# Antibody replacements against hypoxanthine phosphoribosyltransferase

The target is hypoxanthine phosphoribosyltransferase from the FCB group: MRTLISEVDILARVRELAFQIAADDSTPPVVLGILNGAVPFMMELLRQFPEDYAQSADWDFVDASSYAGEVSTGIVKIDRGPVMDCSGRPVLVVDGIVDTGRTIDAVLRHLHTLSPSTVRVATLLDKPSRRVVSVPVDYCGFEIDDHFVVGFGMDVDQRYRSLRFIGVVDDDTEV

The starting antibody Fv, numbered sequentially along each chain, is: VH: QVQLVQSGAEVKKPGASVKVSCKASGYTFTIYPMHWVRQAPGQGLEYMGWIGGGNGRTNYAQKFQGRVTMTRDTSISTVYMEVRRLRSDDTAVYYCATGADLLDVWGQGTLVTVSS VL: DIVMTQSPSSLSASVGDRVTITCRASQNISYLLHWYQHEPGKAPKLLIYAADLLAGGVTSRFSGSGSGTDFTLTISTLQPEDFATYYCLQHLNGKYTFGGGTKVDIK

Here is the predicted structure of the unmutated complex.
């Protein structure tokens, strides 16, 4: 396994994104993390918001599953939507990585049933070469090539989520 | 199962007000907004507005701004929709609707008749 | 408010026909368009949501397509239970507008 993005670079970039988000819209949003991969990125993002902005932001989670089993059909189900009332509120969807866009698409379709005022998308990693469904990515930490990555929330078989950096899985990486 | 049960039919004179209730069960009332839609005789569906069950925020269609008020009582999972200064062309069946899949659960409808 | 123009306002068709109904939005609404079936005396029924997704329990004879401003509902093989009025509904930025409706009558 090799390091693709260091802890220092991740933390610096997340801080930049936090200030950019707050500067773009002074109305603090409901921040919705997509479980489980988004959690480290979302927590760091919330910690880096300007203090006044952070005090008024709410946050919750969405549990979405793309498929349980073997061959993916591209179907994504929302197993748990947010319990926070999003009606008339700006919403910021947070994900660890966007590749096909299917998860973000399903989450956005669900969120629109909740009558938010606006919906924006933030991701730590973007793999646009893997895109199958066109989705907005309003804030992107790092655009990466088609690597199989782990760390900072991203996993293989629930492993490596707690790495403080983003690593590339190779043939010698124990899985 | 999600259910929406509305109050009964009403007959009103022009200039009066009407308040229709919609009681929800079978889902978390505070997550999904409640929508109101009406249909006048011989006419299409007309969207009126929504209210957030938890936060009480409202959004009214422009035609109804200033005449419609929506409120809710979270303790009994009930939404109220009031139309003031009724006119004869407010005669319609009024529906509440909600759902995780966008207006997929509807109340039975409440006929409001406005006549002198 | 966004205006939804639905066409035709009515049509006559026979069992087995392919029926196409259109809605046009006055501005870009992305995929935020839904289709409802309405029979007199009943509550409206969701058929298609988010332009092209089939609602639960709805037969695959119904399909939706389009994005942006132009949207289509298709009934591939009309059945006796499909004679009803059909409405599109848009919901951009928490604001909602129905189309004028399309009445599908038996020929």
């Amino acid at each position: 396994m090799r390091t693709l993005i260091s802890e220092v670079d991740i933390l610096a970039r997340v801080r930049e994104l936090a200030f950019q988000i707050a500067a773009d819209d002074s109305t603090p949003p409901v921040v919705l993390g997509i479980l489980n991969g988004a959690v480290p990125f979302m927590m760091e993002l919330l910690r880096q918001f300007p203090e006044d902005y952070a005090q008024s932001a709410d946050w919750d989670f969405v549990d979405a599953s793309s498929y349980a089993g073997e061959v993916s059909t591209g179907i994504v189900k929302i197993d748990r939507g947010p319990v926070m009332d999003c009606s008339g509120r700006p919403v910021l969807v947070v994900d660890g990585i966007v590749d096909t866009g299917r998860t973000i698409d399903a989450v956005l379709r669900h969120l629109h049933t909740l009558s938010p005022s606006t919906v924006r998308v933030a991701t730590l990693l973007d793999k646009p070469s893997r895109r199958v469904v066109s989705v907005p990515v309003d804030y992107c930490g790092f655009e990466i090539d088609d690597h199989f990555v782990v760390g900072f929330g991203m996993d293989v078989d629930q492993r490596y989520r707690s790495l403080r950096f983003i690593g590339v899985v190779d043939d010698d990486t124990e899985v | 199962q999600v259910q929406l049960v509305q109050s009964g039919a009403e007959v009103k004179k022009p200039g009066a007000s009407v308040k229709v209730s919609c009681k929800a069960s079978g889902y978390t009332f505070t997550i999904y907004p409640m929508h109101w839609v009406r249909q006048a005789p011989g006419q299409g569906l007309e969207y009126m507005g929504w209210i957030g069950g938890g936060n009480g925020r409202t959004n009214y269609a422009q035609k109804f701004q200033g005449r419609v008020t929506m409120t809710r009582d979270t303790s009994i999972s009930t939404v109220y929709m009031e139309v003031r200064r009724l006119r004869s062309d407010d005669t319609a069946v009024y529906y509440c609707a909600t759902g995780a899949d966008l207006l997929d659960v509807w109340g039975q409808g409440t006929l409001v008749t406005v006549s002198s | 408010d966004i205006v939804m123009t639905q066409s035709p306002s009515s049509l006559s068709a026979s069992v087995g026909d392919r029926v196409t109904i259109t809605c046009r939005a006055s501005q870009n609404i992305s995929y935020l368009l839904h289709w409802y079936q309405h029979e007199p005396g009943k509550a409206p029924k969701l058929l298609i949501y988010a332009a092209d997704l089939l609602a639960g329990g709805v037969t695959s004879r119904f399909s939706g397509s389009g994005s942006g401003t132009d949207f289509t509902l298709t009934i591939s093989t009309l059945q006796p239970e499909d004679f009803a009025t059909y409405y599109c509904l848009q919901h951009l930025n928490g604001k909602y507008t129905f189309g004028g409706g399309t009445k599908v009558d038996i020929k």

All structures and binding changes here are a model's predictions, not experimental observations.

## Heavy P33N and heavy A100S

Where heavy P33N and A100S are made together, predicted affinity falls far below that of the reference, the best design so far and here the starting antibody. Heavy P33 rests against target L114, and the backbone of heavy A100 hydrogen-bonds to target T113. The mutant makes both side chains polar and cannot be placed reliably on the target. Either replacement could be responsible.

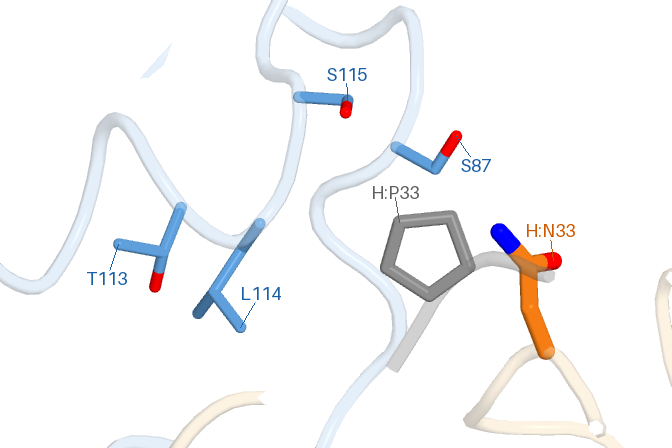
Heavy P33N near target S87, T113, L114 and S115, with the old side chain gray, the new one orange and the target's residues blue. These views use one predicted model apiece and draw its polar contacts as dashes; only those that persist from model to model count as bonds in the text.

## Heavy P33G and heavy G54E

The model says heavy P33G with G54E greatly weakens the interface, and it finds no dependable binding mode. Glycine removes the ring that meets target L114. Heavy G54 hydrogen-bonds through its backbone to target D85, so glutamate there might bring like charges together. The two effects cannot be separated.

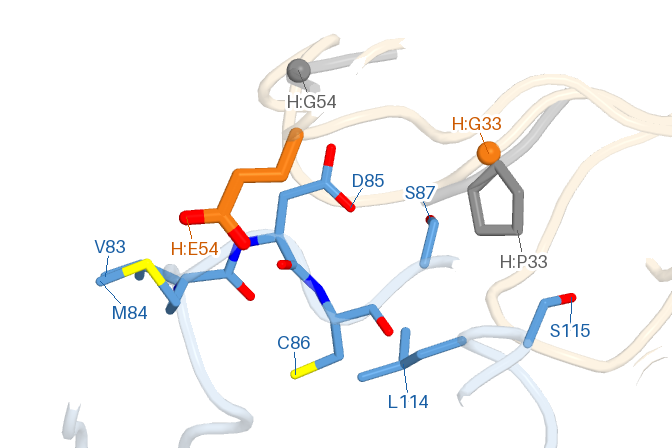
Heavy P33G and G54E, overlaid on the earlier pose, near target V83 to S87, L114 and S115.

## Heavy R57N and light N93E

The binder with heavy R57N and light N93E is predicted to outbind the reference. Heavy R57 lies against target G88 and R89, close to the latter's positive charge. Asparagine removes that pairing of like charges and hydrogen-bonds to the backbone of target S87. Light 93 only grazes target P116 and S117, before and after. The contacts suggest a gain at heavy 57, but neither replacement is tested alone. Both enter the new reference.

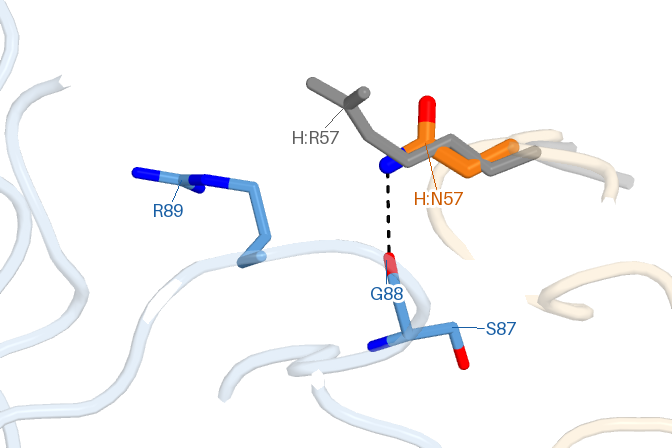
Heavy R57N beside target S87, G88 and R89.

## Heavy P33W and light A50K

The heavy P33W and light A50K mutations severely compromise predicted affinity, leaving the complex uncertain. In the reference, heavy P33 fits against target L114 and S115, and light A50 against target R109. Tryptophan may be too large for the first site, while lysine may be repelled by the arginine at the second.

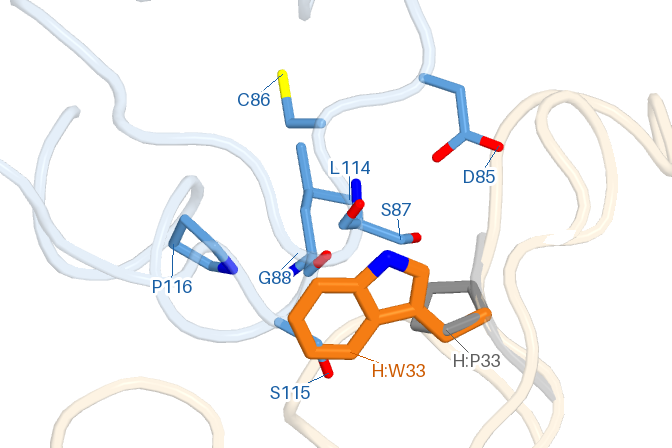
Heavy P33W, overlaid on the earlier pose, among target D85 to G88 and L114 to P116.

## Heavy A100S

Where heavy A100S is made alone, modelled affinity drops sharply and no trustworthy pose emerges. Serine could in principle keep alanine's backbone hydrogen bond to target T113, so that contact does not explain the loss. The result does suggest that A100S could account for the first mutant's decline without P33N.

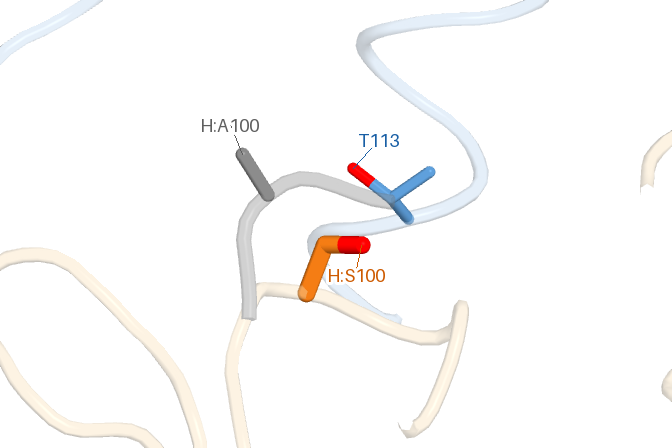
Heavy A100S, overlaid on the earlier pose, beside target T113.

## Heavy Y32I and heavy N57D

The model says heavy Y32I with N57D weakens the interface drastically, with no clear placement for the antibody. Isoleucine replaces the aromatic ring lying against target L114. Aspartate lacks the amide with which heavy N57 can donate a hydrogen bond to the backbone of target S87. Either loss might matter.

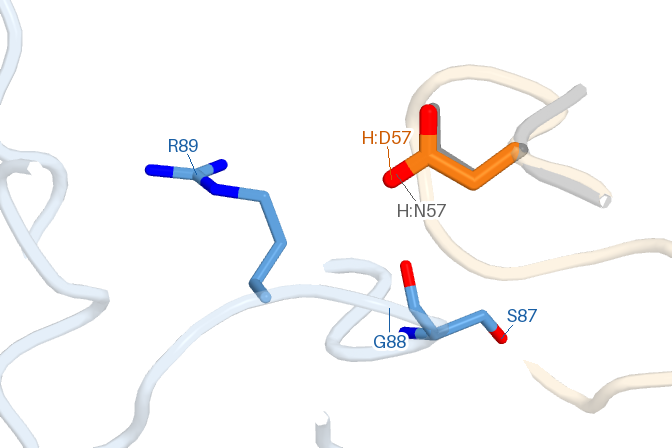
Heavy N57D, overlaid on the earlier pose, near target S87, G88 and R89.

## Heavy L102A

The binder with heavy L102A is expected to outbind the reference by a wide margin. Leucine presses against target T113, whereas alanine just brushes it. Elsewhere, the backbone of heavy G53 gains a hydrogen bond to target D85, while the heavy N55 side chain gives one up to that residue. Trimming this CDR-H3 side chain may let the antibody settle more comfortably. The mutant becomes the reference.

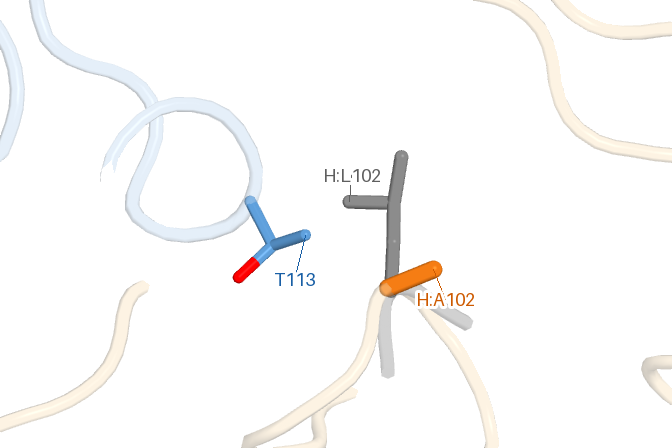
Heavy L102A next to target T113.

## Heavy G52L

The heavy G52L mutation badly compromises computed affinity, and the binding mode becomes unclear. This CDR-H2 glycine makes only slight contact with target D85 and S87, but it directly precedes the residues that hydrogen-bond to them. Leucine may crowd that close approach.

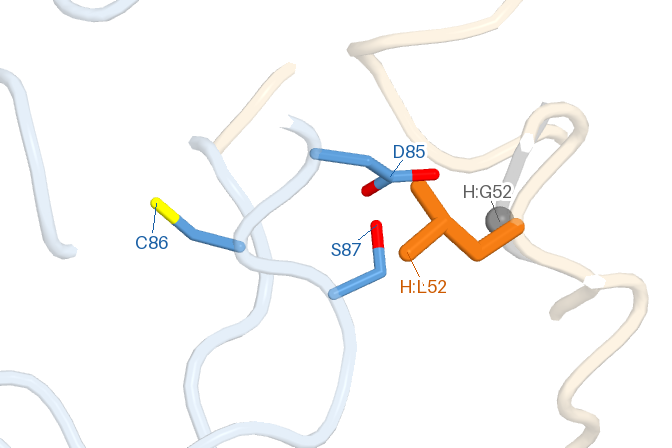
Heavy G52L, overlaid on the earlier pose, near target D85, C86 and S87.

## Heavy G52N

Where heavy G52N is made, predicted affinity again plunges, without a reliable complex. Asparagine could offer hydrogen bonds to target D85 and S87, yet it fares poorly too. The obstacle therefore seems to go beyond leucine's hydrophobicity.

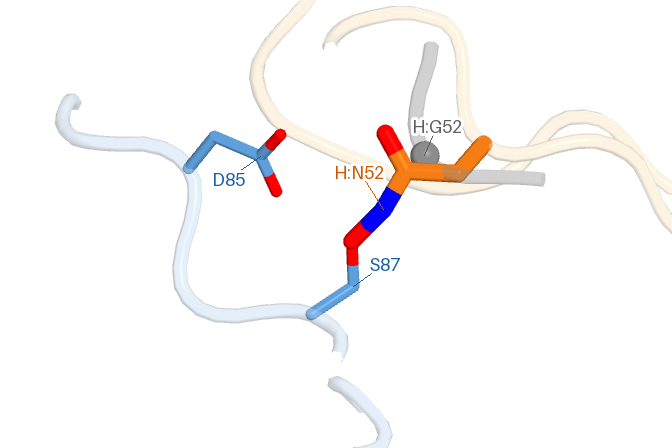
Heavy G52N beside target D85 and S87.

## Heavy G52I

The model says heavy G52I also weakens the interface greatly and leaves the pose unresolved. Isoleucine branches right next to the backbone. Taken together, the replacements here suggest that there is little room beside target D85 and S87, or that the loop needs a backbone shape that glycine adopts most easily.

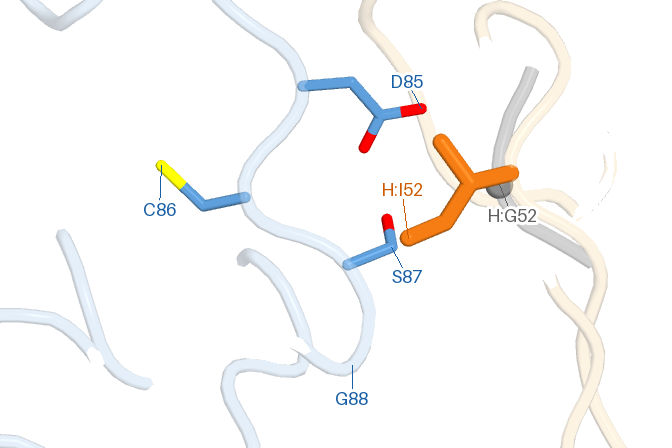
Heavy G52I, overlaid on the earlier pose, near target D85 to G88.

## Heavy N57E

The binder with heavy N57E is predicted to underperform the reference substantially. The hydrogen bond to the backbone of target S87 disappears, and the antibody takes a different pose in which glutamate bonds to target S115. Although target R89 is nearby in the reference, neither mutant with an acid at heavy 57 benefits. A neutral hydrogen-bond donor appears to suit the site better.

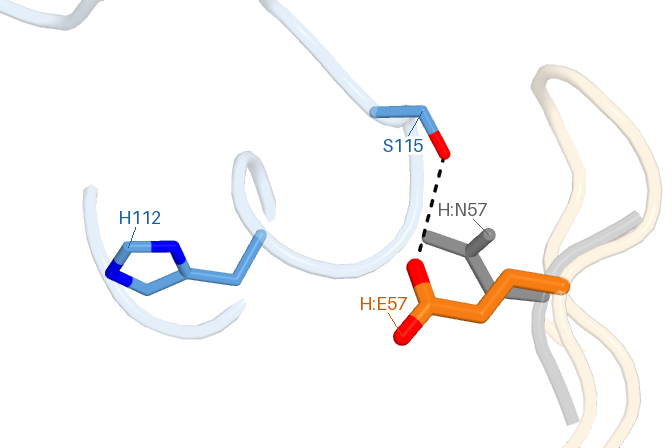
Heavy N57E near target H112 and S115, with the earlier binder overlaid on the new pose.

## Heavy N55K and light D52W

The heavy N55K and light D52W mutations compromise predicted affinity severely, and no convincing arrangement is found. Heavy N55 nestles against target D85 and hydrogen-bonds with it and with the backbone of target S87, a short-range fit that lysine is unlikely to copy. Tryptophan removes the charge behind the salt bridge from light D52 to target R109. Their shares of the loss are unknown.

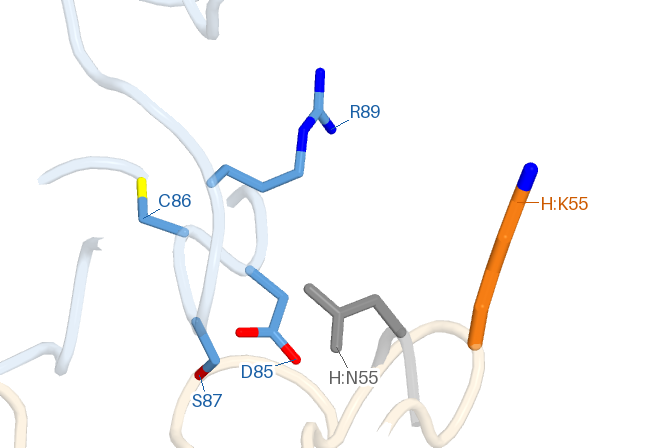
Heavy N55K, overlaid on the earlier pose, near target D85, C86, S87 and R89.

## Heavy H35G

Where heavy H35G is made, computed affinity falls steeply and the antibody's position becomes doubtful. The histidine's glancing contact with target S115 hardly explains this. Residues at this position commonly support the surrounding loops, so glycine may leave a destabilizing cavity.

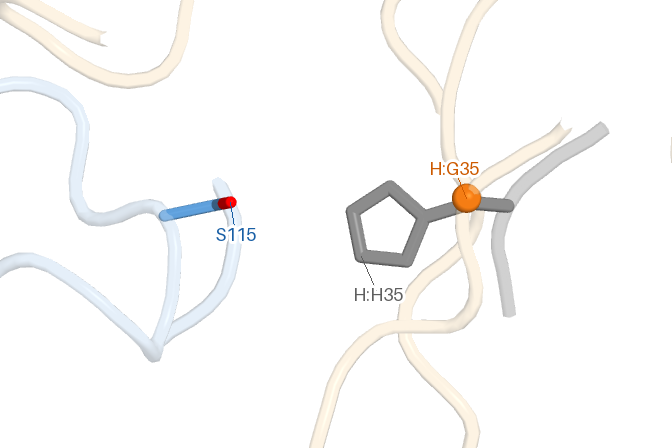
Heavy H35G near target S115.

## Heavy A102Y

The model says heavy A102Y weakens the interface a great deal, yielding no secure pose. Tyrosine puts a large ring where alanine only skims target T113. Alanine is favored over both leucine and tyrosine, which points to limited space here.

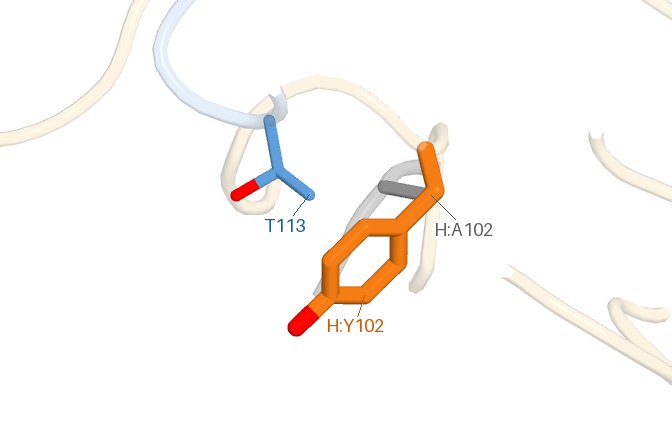
Heavy A102Y, overlaid on the earlier pose, next to target T113.

## Heavy D101T

The binder with heavy D101T roughly matches the reference in predicted affinity. Aspartate lightly touches target H110 and T113, and threonine makes no lasting contact. The negative charge seems dispensable, but removing it brings no clear gain, so the reference keeps D101.

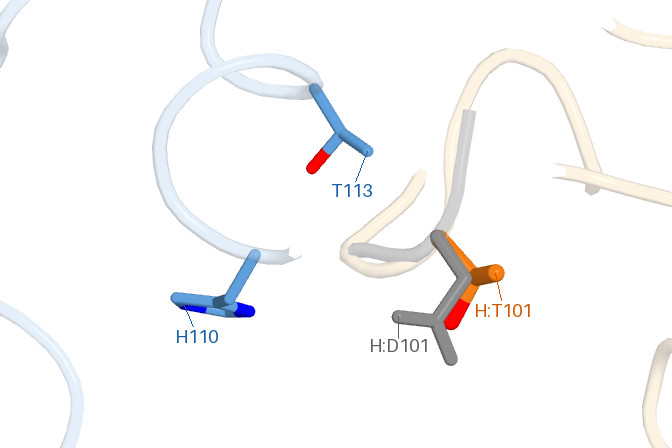
Heavy D101T near target H110 and T113.

## Light Y31F

The light Y31F mutation spares modelled affinity. Phenylalanine keeps tyrosine's contacts with target R109 and H112 and also meets target L108. The shared ring probably does the work, with little help from the hydroxyl. The reference retains Y31.

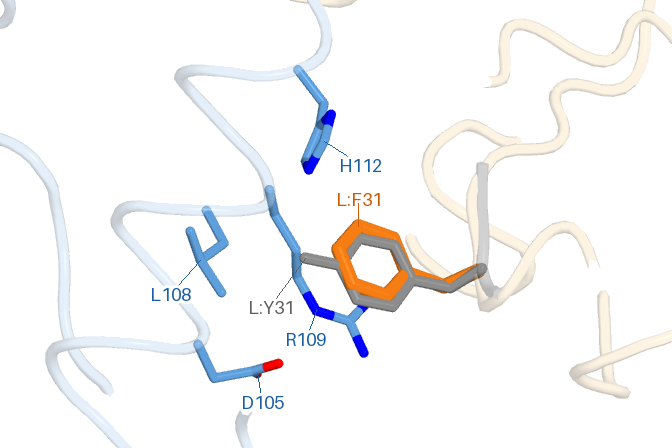
Light Y31F near target D105, L108, R109 and H112.

## Heavy G99P

Where heavy G99P is made, predicted affinity climbs. Glycine has no steady contact with the target, and proline only edges up to target T113, while the backbone hydrogen bond from heavy A100 to that threonine is lost. The contacts alone do not explain the gain. Proline restricts backbone motion and may hold CDR-H3 in a favorable shape. This replacement is kept.

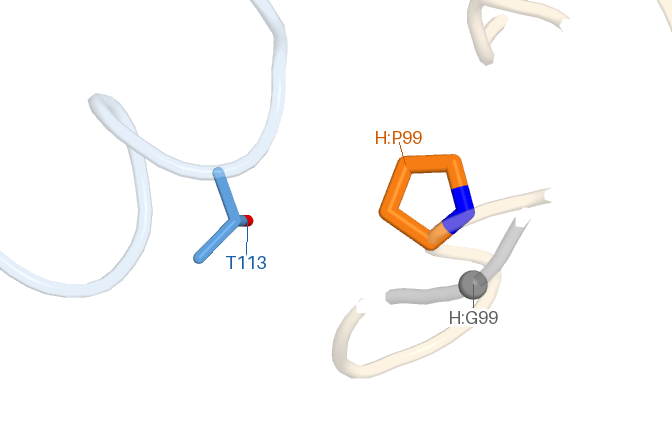
Heavy G99P beside target T113.

## What the predictions favor against this target

The best design carries heavy R57N, G99P and L102A with light N93E. It has a confidently modelled interface and is predicted to bind far better than the starting antibody.

Its sequence is: VH: QVQLVQSGAEVKKPGASVKVSCKASGYTFTIYPMHWVRQAPGQGLEYMGWIGGGNGNTNYAQKFQGRVTMTRDTSISTVYMEVRRLRSDDTAVYYCATPADALDVWGQGTLVTVSS VL: DIVMTQSPSSLSASVGDRVTITCRASQNISYLLHWYQHEPGKAPKLLIYAADLLAGGVTSRFSGSGSGTDFTLTISTLQPEDFATYYCLQHLEGKYTFGGGTKVDIK

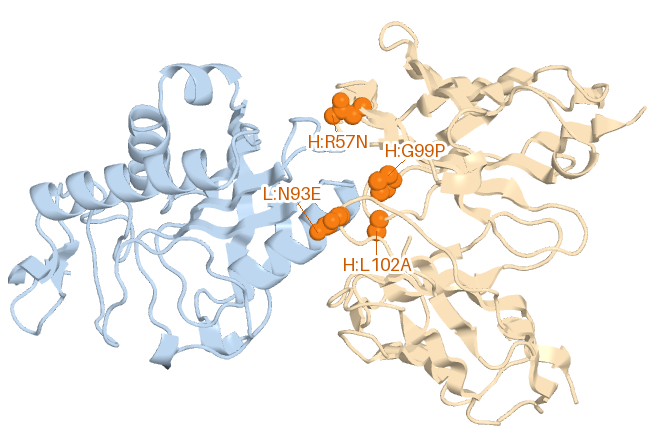
The whole final complex, with the target pale blue, the binder pale orange and the side chains that differ from the start as orange spheres.

Along the target loop around D85 and S87, the predictions favor a compact CDR-H2 rich in hydrogen bonds. Heavy G53, G54 and N55 bond to target D85 through their backbones, while the amides of heavy N55 and N57 reach the target's backbone. Heavy 52 does best as glycine, and heavy W50 provides a broad ring against target S87, G88 and S115.

On the target helix, R109 is met by the negative charge of light D52 and the nonpolar surfaces of light Y31, A50 and L53. Either tyrosine or phenylalanine serves at light 31. Light L32 and H91 lie against target H112, and heavy Y32 and P33 cover target L114. Beyond the helix, light Y96 hydrogen-bonds to target S115 and the backbone of light G94 to that of target P116, while heavy I31 meets target V83 at the other loop. These preferences rest mostly on modelled contacts, since few of the positions are changed alone.

Near target T113, the predictions favor a small, restrained CDR-H3, with proline at heavy 99 and alanine at heavy 100 and 102. They argue against bulk at heavy 52 or 102, glutamate at heavy 57, serine at heavy 100 and glycine at heavy 35. Against this surface, leaving room for a close fit appears to matter more than adding contacts.